# Nanobody variants against the UPF0147 protein Vdis_0933

A tryptophan on a helix marks the site studied on Vdis_0933, a UPF0147 protein from Thermoprotei. All structures and binding outcomes below were computed, and none was measured.

Target sequence: MFLYLIINDCSAKRSFLVVKNMSSRQTPGLSRDETDERIKQALYYLTRVVQDMGIPRNIRRAASEAVRVLMDPNMSPGLKASTVISILDEALADPNMPLFSRVIFWQVISLLEQIKDSV

Starting nanobody: AVQLQASGGGFVQPGGSLRLSCAASGFTSSIFVMGWFRQAPGKEREFVSAIRWSSGTTYYADSVKGRFTISRDNSKNTVYLQMNSLRAEDTATYYCAALPSGVVYDLNDLFYWGQGTQVTVSS

A model of the two together, with the target as the first chain:
């Protein structure tokens, strides 16, 4: 029943030391390396959805479009983030979306909101 | 430790109402989304409703749209599910779930899950 919480274990102490009272508001900006890492993680998660033929085509298409946006060298990271969030939120309005893909899309949005907020 | 405490289940006649609540504690990072899933005996766990924590954006399964309303109280880290016009097919164990914000290194299971609360709709 419990989540596998490697990031929470790693970040619990660090989060409280860095973000105790003034987390993202005080240091909202991400470094270039942190932004690139989040985009890479988003691509990893979305590619798993694209490649899973058990996931409905409309959901796989949304993931594929998001991948294309994230890989576009002519888009700023902030524009990539806002565009992908919009694509995935539209797909999340589908009430029949499989649980696995729903969790993945929410995780990707959570990662990308950190980029969006930093610009 | 992270805990999700769900309450408000019970027995009700068709057409009746119940209100579920789920209080989160022990989170070291922000909550991104909280919601409700349900599982009837012999069936897979299915999505019911969710709410984005900061934006308030809501999501509903088709089977509950117009009958169920999700809401949150950020100051109490609590999500509520108002269930109206209950039907026999709403009978299930209802599970609260939460997804924290941030980077996750492993995709095996991203949700925190609460204990279930039983909802039984019977004449």
């Amino acid at each position: 029943m419990f989540l596998y919480l490697i990031i929470n274990d790693c970040s619990a102490k660090r989060s409280f030391l860095v973000v105790k009272n003034m987390s993202s508001r005080q240091t909202p900006g991400l470094s270039r390396d942190e932004t690139d890492e989040r985009i890479k993680q988003a691509l990893y998660y979305l590619t798993r959805v694209v490649q899973d033929m058990g996931i409905p085509r409309n959901i796989r298409r949304a993931a594929s479009e998001a991948v294309r946006v994230l890989m576009d060298p002519n888009m700023s990271p902030g524009l990539k983030a806002s565009t992908v969030i919009s694509i995935l939120d539209e797909a999340l309005a589908d009430p029949n979306m499989p649980l696995f893909s729903r969790v993945i899309f929410w995780q990707v949005i959570s990662l990308l909101e950190q980029i969006k907020d930093s610009v | 430790a992270v805990q999700l405490q769900a309450s408000g289940g019970g027995f009700v006649q068709p057409g009746g109402s119940l209100r579920l609540s789920c209080a989160a504690s022990g989170f070291t990072s922000s909550i991104f989304v909280m919601g409700w899933f349900r599982q009837a005996p012999g069936k897979e766990r299915e999505f019911v409703s969710a709410i984005r924590w900061s934006s308030g954006t809501t999501y509903y399964a088709d089977s509950v749209k117009g009958r169920f309303t999700i809401s949150r109280d950020n100051s109490k880290n609590t999500v509520y599910l108002q269930m109206n016009s209950l039907r026999a097919e709403d009978t299930a164990t209802y599970y609260c779930a939460a997804l924290p914000s941030g980077v996750v290194y492993d995709l095996n299971d991203l949700f925190y899950w609460g204990q279930g609360t039983q909802v039984t709709v019977s004449s």

Numbering runs sequentially along each chain and follows no antibody scheme. In the starting model, target Trp106 was surrounded by binder Phe32, Val33, Phe47, Ala50, Tyr59, Leu99 and Phe111, while binder Arg52 formed salt bridges with target Asp89 and Glu113. Each variant was built on and compared with the reference, the best design up to that point.

1. Leucine in place of binder Phe32 removed a CDR1 ring that lay against target Trp106, Ile109 and Ser110. Predicted stability was essentially unchanged, and the start remained the reference. In a shifted pose, leucine kept only the Ser110 contact, suggesting that the ring's other contacts were dispensable.

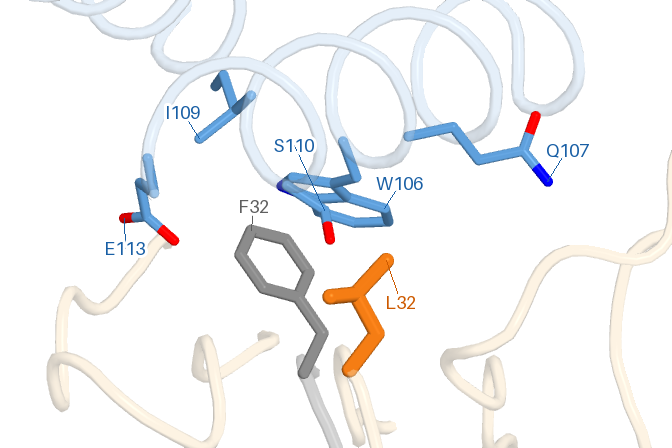
Leucine (orange, new) in place of binder Phe32 (gray, old), with target Trp106, Ile109 and Ser110 in blue. These views use one predicted model apiece and draw its polar contacts as dashes; only those that persist from model to model count as bonds in the text.

2. Alanine in place of binder Ser101 altered a CDR3 residue that grazed target Ser110. It was predicted neither to stabilize nor to destabilize the complex and was not kept. Alanine grazed the same residue, and new packing elsewhere may have offset lost backbone hydrogen bonds to target Tyr45 and Gln107.

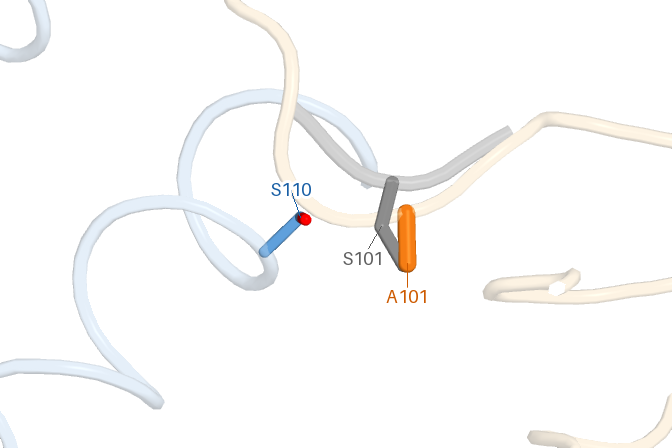
Alanine in place of binder Ser101 near target Ser110, with the old binder laid onto the new pose.

3. This variant had tyrosine in place of binder Phe32, which contacted target Trp106, Ile109 and Ser110, and leucine in place of binder Gly102, whose backbone hydrogen-bonded to target Gln107 and Ser110. The pair was predicted to destabilize the complex severely and was dropped. No reliable pose emerged. A side chain at position 102 might crowd the helix, but neither replacement was tested alone.

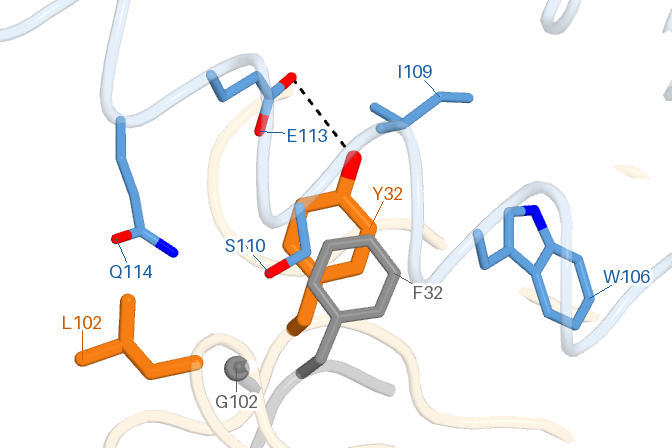
Tyrosine and leucine in place of binder Phe32 and Gly102, with target Trp106, Ile109 and Ser110.

4. Leucine in place of binder Phe111 shrank a CDR3 side chain that touched target Val103 and Trp106. It was predicted to stabilize the complex greatly, and the variant became the reference. Leucine retained only the contact with target Val103, the pose shifted, and binder Tyr59 lost its hydrogen bond to target Asp89. These losses do not explain the gain, although a smaller side chain may have let the binder seat better.

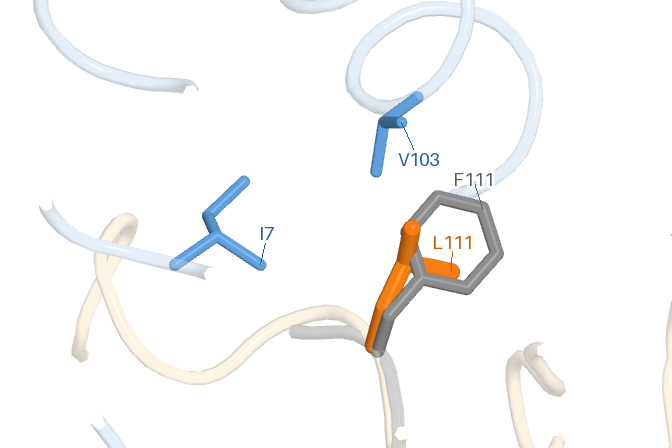
Leucine in place of binder Phe111 near target Ile7 and Val103, with the old binder laid onto the new pose.

5. Glutamate in place of binder Asn108, which had no lasting target contact, accompanied phenylalanine in place of binder Leu110, which touched target Val103 and Gln107. Together they were predicted to destabilize the complex, so the reference stood. Glutamate found no steady partner, while phenylalanine additionally reached target Tyr45 and Ile104. Binder Val103 lost target Leu111, hinting that added bulk displaced the loop.

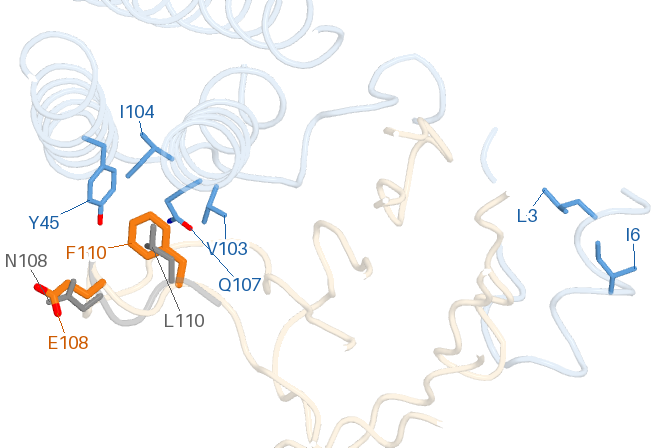
Glutamate and phenylalanine in place of binder Asn108 and Leu110, with target Tyr45, Val103, Ile104 and Gln107.

6. Phenylalanine stood in place of binder Tyr59, which lay against target Leu92 and Trp106, and asparagine in place of binder Val104, which touched target Ser15 and made a backbone hydrogen bond to target Tyr45. Predicted stability hardly moved, and neither was retained. Phenylalanine preserved both ring contacts, suggesting little need for the hydroxyl, while asparagine only brushed target Gln41, Tyr45 and Gln107.

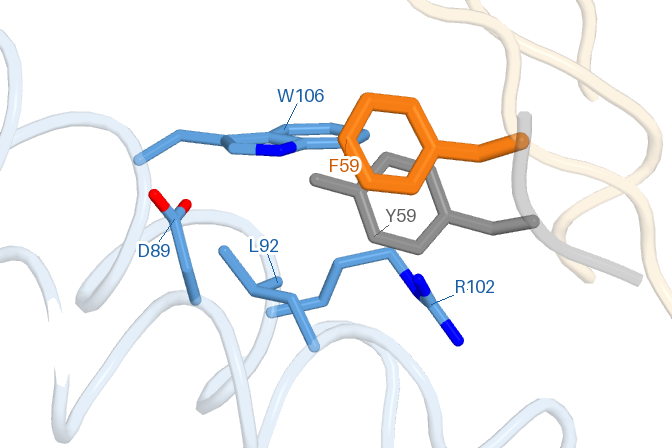
Phenylalanine in place of binder Tyr59, with target Asp89, Leu92 and Trp106.

7. Proline in place of binder Val103 changed a residue resting on target Gln41 and Leu111. The predicted effect was neutral, leaving the reference as it was. Proline made only glancing contact with target Arg38, Gln41 and Leu111; a stiffer loop may have compensated for looser packing.

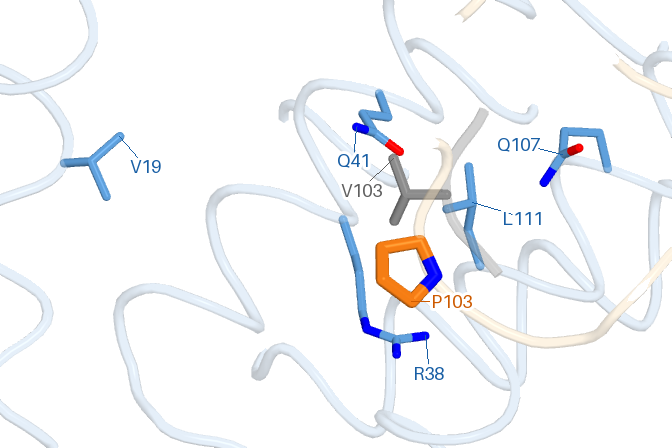
Proline in place of binder Val103, with target Arg38, Gln41 and Leu111.

8. Valine in place of binder Tyr59, a neighbor of target Leu92 and Trp106, was combined with phenylalanine in place of binder Leu110, a neighbor of target Val103 and Gln107. The combination was predicted to destabilize the complex sharply and was discarded. Valine reached only target Ala93, while phenylalanine added target Tyr45. Uncovering Trp106 plausibly contributed, though that effect was not isolated.

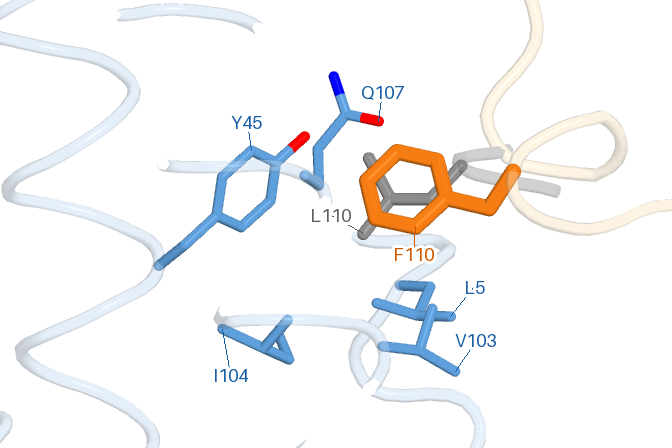
Phenylalanine in place of binder Leu110, with target Tyr45, Val103 and Gln107.

9. Glutamate in place of binder Asp106 lengthened a side chain with no consistent target partner. Modelled stability stayed about level, and aspartate was retained. Glutamate merely skimmed target Ser15, and binder Asn108 met target Arg14, contacts probably too peripheral to matter.

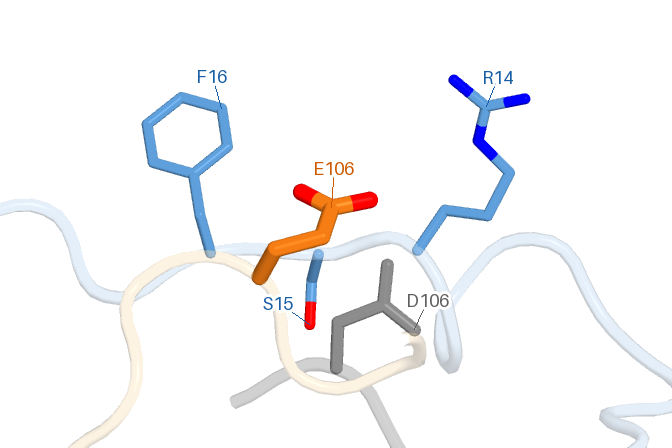
Glutamate in place of binder Asp106 near target Arg14 and Ser15, with the old binder laid onto the new pose.

10. Leucine in place of binder Ser101 enlarged a residue in light contact with target Ser110. It was predicted to destabilize the complex and was set aside. The contact stayed marginal while the pose shifted. Since alanine had been tolerated, bulk was a likelier cause than loss of the hydroxyl.

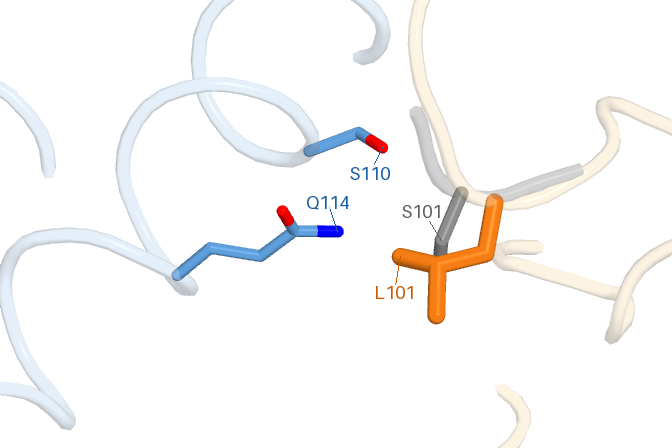
Leucine in place of binder Ser101, with target Ser110 and Gln114.

11. Tryptophan in place of binder Val103, which touched target Gln41 and Leu111, came with phenylalanine in place of binder Leu110, which touched target Val103 and Gln107. A large destabilization was predicted, and neither was kept. Tryptophan added target Tyr45, and phenylalanine exchanged target Gln107 for Ile104. Two bulky rings may have overfilled this stretch of the interface.

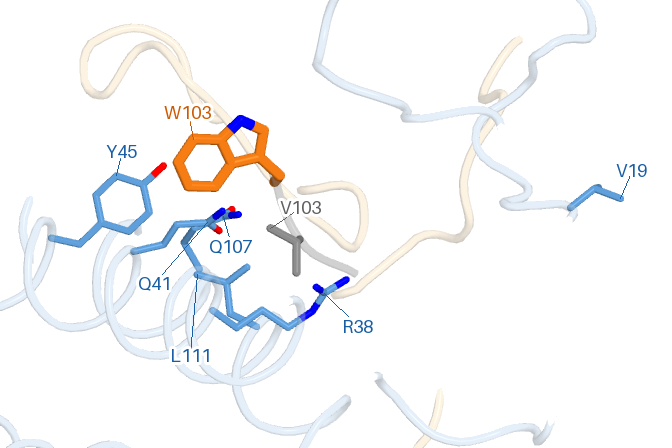
Tryptophan in place of binder Val103, with target Gln41, Tyr45 and Leu111.

12. Tyrosine in place of binder Phe32, which met target Trp106, Ile109 and Ser110, was paired with alanine in place of binder Asp109, which lacked a steady target contact. The pair was predicted to destabilize the complex strongly and was rejected. Tyrosine kept Ser110 and hydrogen-bonded to target Glu113 but left Trp106 and Ile109. Leucine had lost those contacts harmlessly, so the cost may have come from accommodating the hydroxyl or from an altered CDR3 shape.

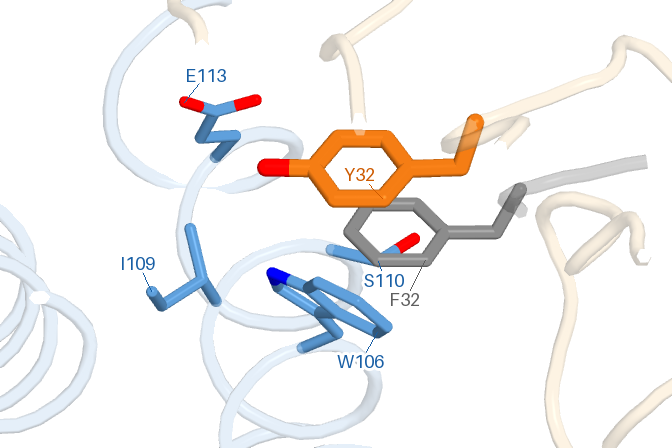
Tyrosine in place of binder Phe32, with target Trp106, Ile109, Ser110 and Glu113.

13. Isoleucine stood in place of both binder Val103, which contacted target Gln41 and Leu111, and binder Leu107, which contacted target Tyr44, Tyr45 and Arg48. The replacements were predicted to stabilize the complex, and both entered the reference. Ile103 lay against target Glu37, Arg38 and Gln41, and Ile107 against target Tyr45, Phe100 and Ile104. The more hydrophobic surroundings of Ile107 may have helped, but either replacement could have been responsible.

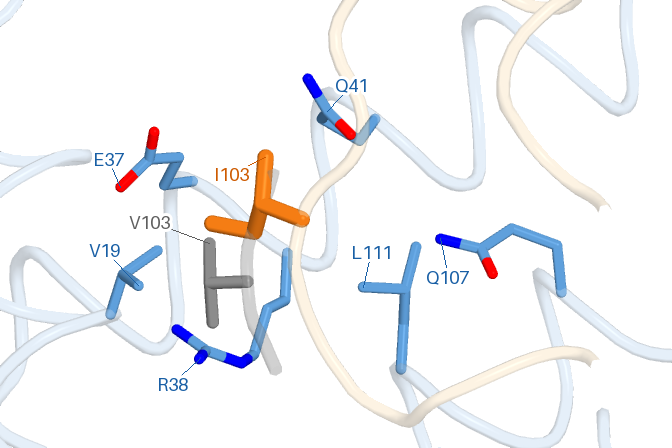
Isoleucine in place of binder Val103, with target Glu37, Arg38 and Gln41.

14. Glycine in place of binder Ala50 removed a CDR2 methyl group that touched target Trp106. No appreciable change in stability was predicted, and alanine stayed. Glycine made no lasting contact, implying that the methyl contributed little.

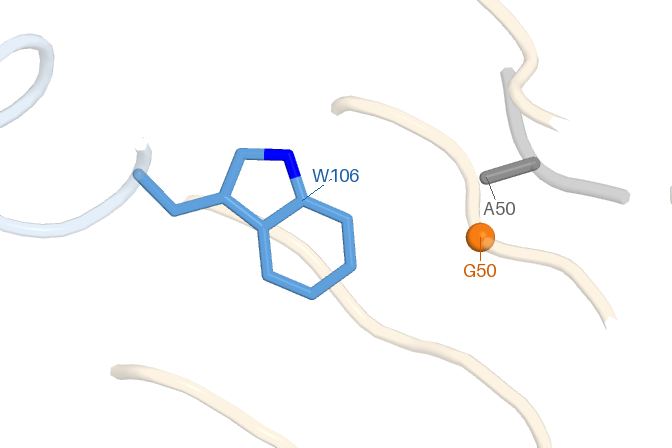
Glycine in place of binder Ala50, with target Trp106.

15. Isoleucine in place of binder Leu99, then resting on target Gln107, accompanied threonine in place of binder Tyr105, which brushed target Ile7, Glu37, Gln41 and Tyr45. They were predicted to destabilize the complex greatly and were not carried forward. Isoleucine met target Val103 and Trp106, threonine had no steady partner, and binder Ile107 lost target Tyr45 and Ile104. Looser packing around Tyr45 may have outweighed hydrogen bonds gained elsewhere.

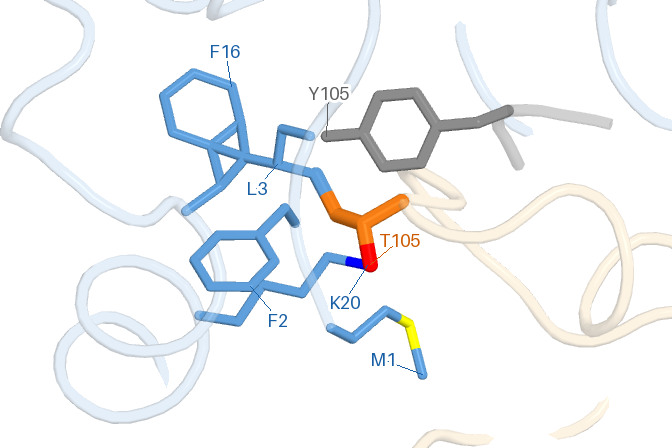
Threonine in place of binder Tyr105, with target Phe2, Leu3 and Phe16 and the old binder laid onto the new pose.

16. Leucine in place of binder Pro100, which grazed target Gln107 and Ser110, came with tryptophan in place of binder Tyr105, which grazed target Ile7, Glu37, Gln41 and Tyr45. Predicted to stabilize the complex, both passed into the reference. Leucine remained as peripheral as proline, whereas tryptophan settled against target Lys40, Gln41 and Tyr44 and made a backbone hydrogen bond to Tyr45. The broader ring offered a plausible explanation, although a change in loop shape on losing proline could not be excluded.

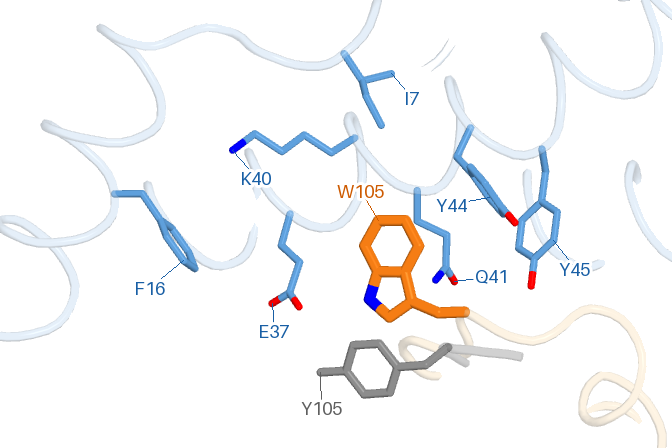
Tryptophan in place of binder Tyr105, with target Lys40, Gln41, Tyr44 and Tyr45.

17. Proline in place of binder Phe32, which touched target Trp106, Ile109 and Ser110, was joined by isoleucine in place of binder Ala50, which also touched Trp106. They were predicted to destabilize the complex severely, and the reference stood. Proline reached only Ser110. Isoleucine still met Trp106, but binder Val33 no longer did, and hydrogen bonds to target Asn96 and Ser110 gave way to others with Asp89 and Glu113. The pocket around the tryptophan was probably distorted.

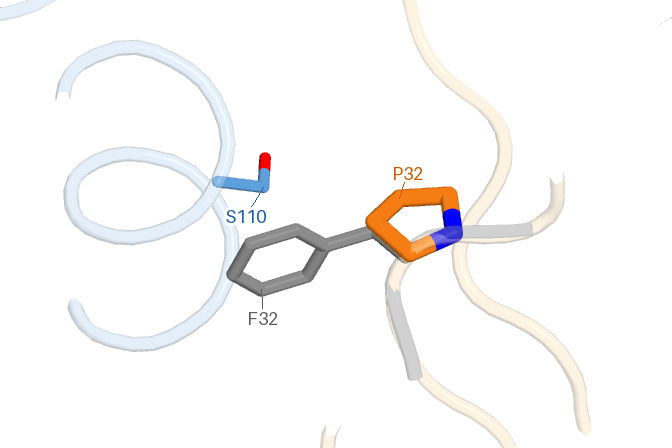
Proline in place of binder Phe32 near target Ser110, with the old binder laid onto the new pose.

The best design was variant 16, carrying binder Leu100, Ile103, Trp105, Ile107 and Leu111. Its interface was modelled with confidence, and its complex was predicted to be far more stable than the starting one.

Final sequence: AVQLQASGGGFVQPGGSLRLSCAASGFTSSIFVMGWFRQAPGKEREFVSAIRWSSGTTYYADSVKGRFTISRDNSKNTVYLQMNSLRAEDTATYYCAALLSGIVWDINDLLYWGQGTQVTVSS

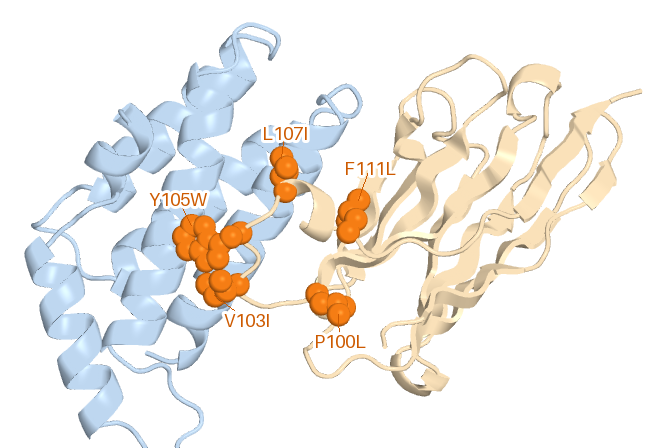
The final complex, with the target pale blue, the binder pale orange and side chains that differ from the start as orange spheres.

Overall, the predictions favored a hydrophobic enclosure for target Trp106, formed by binder Phe32, Val33, Phe47, Ala50, Tyr59 and Leu99 and flanked by the salt bridges of binder Arg52, which was never varied. Binder position 32 accepted phenylalanine or leucine, position 50 a small residue, and position 59 a ring with or without a hydroxyl. In CDR3, the favored design placed Gly102 against target Gln107, leucines 110 and 111 against target Val103, isoleucines at 103 and 107, and Trp105 beside target Tyr44. Only leucine at 111 improved the prediction as a lone replacement.

The predictions disfavored leucine at binder position 101. On the weaker evidence of paired replacements, they also disfavored phenylalanine at 110, tyrosine or proline at 32, bulk at 50 or 102, tryptophan at 103, isoleucine at 99, and loss of the ring at 59 or 105.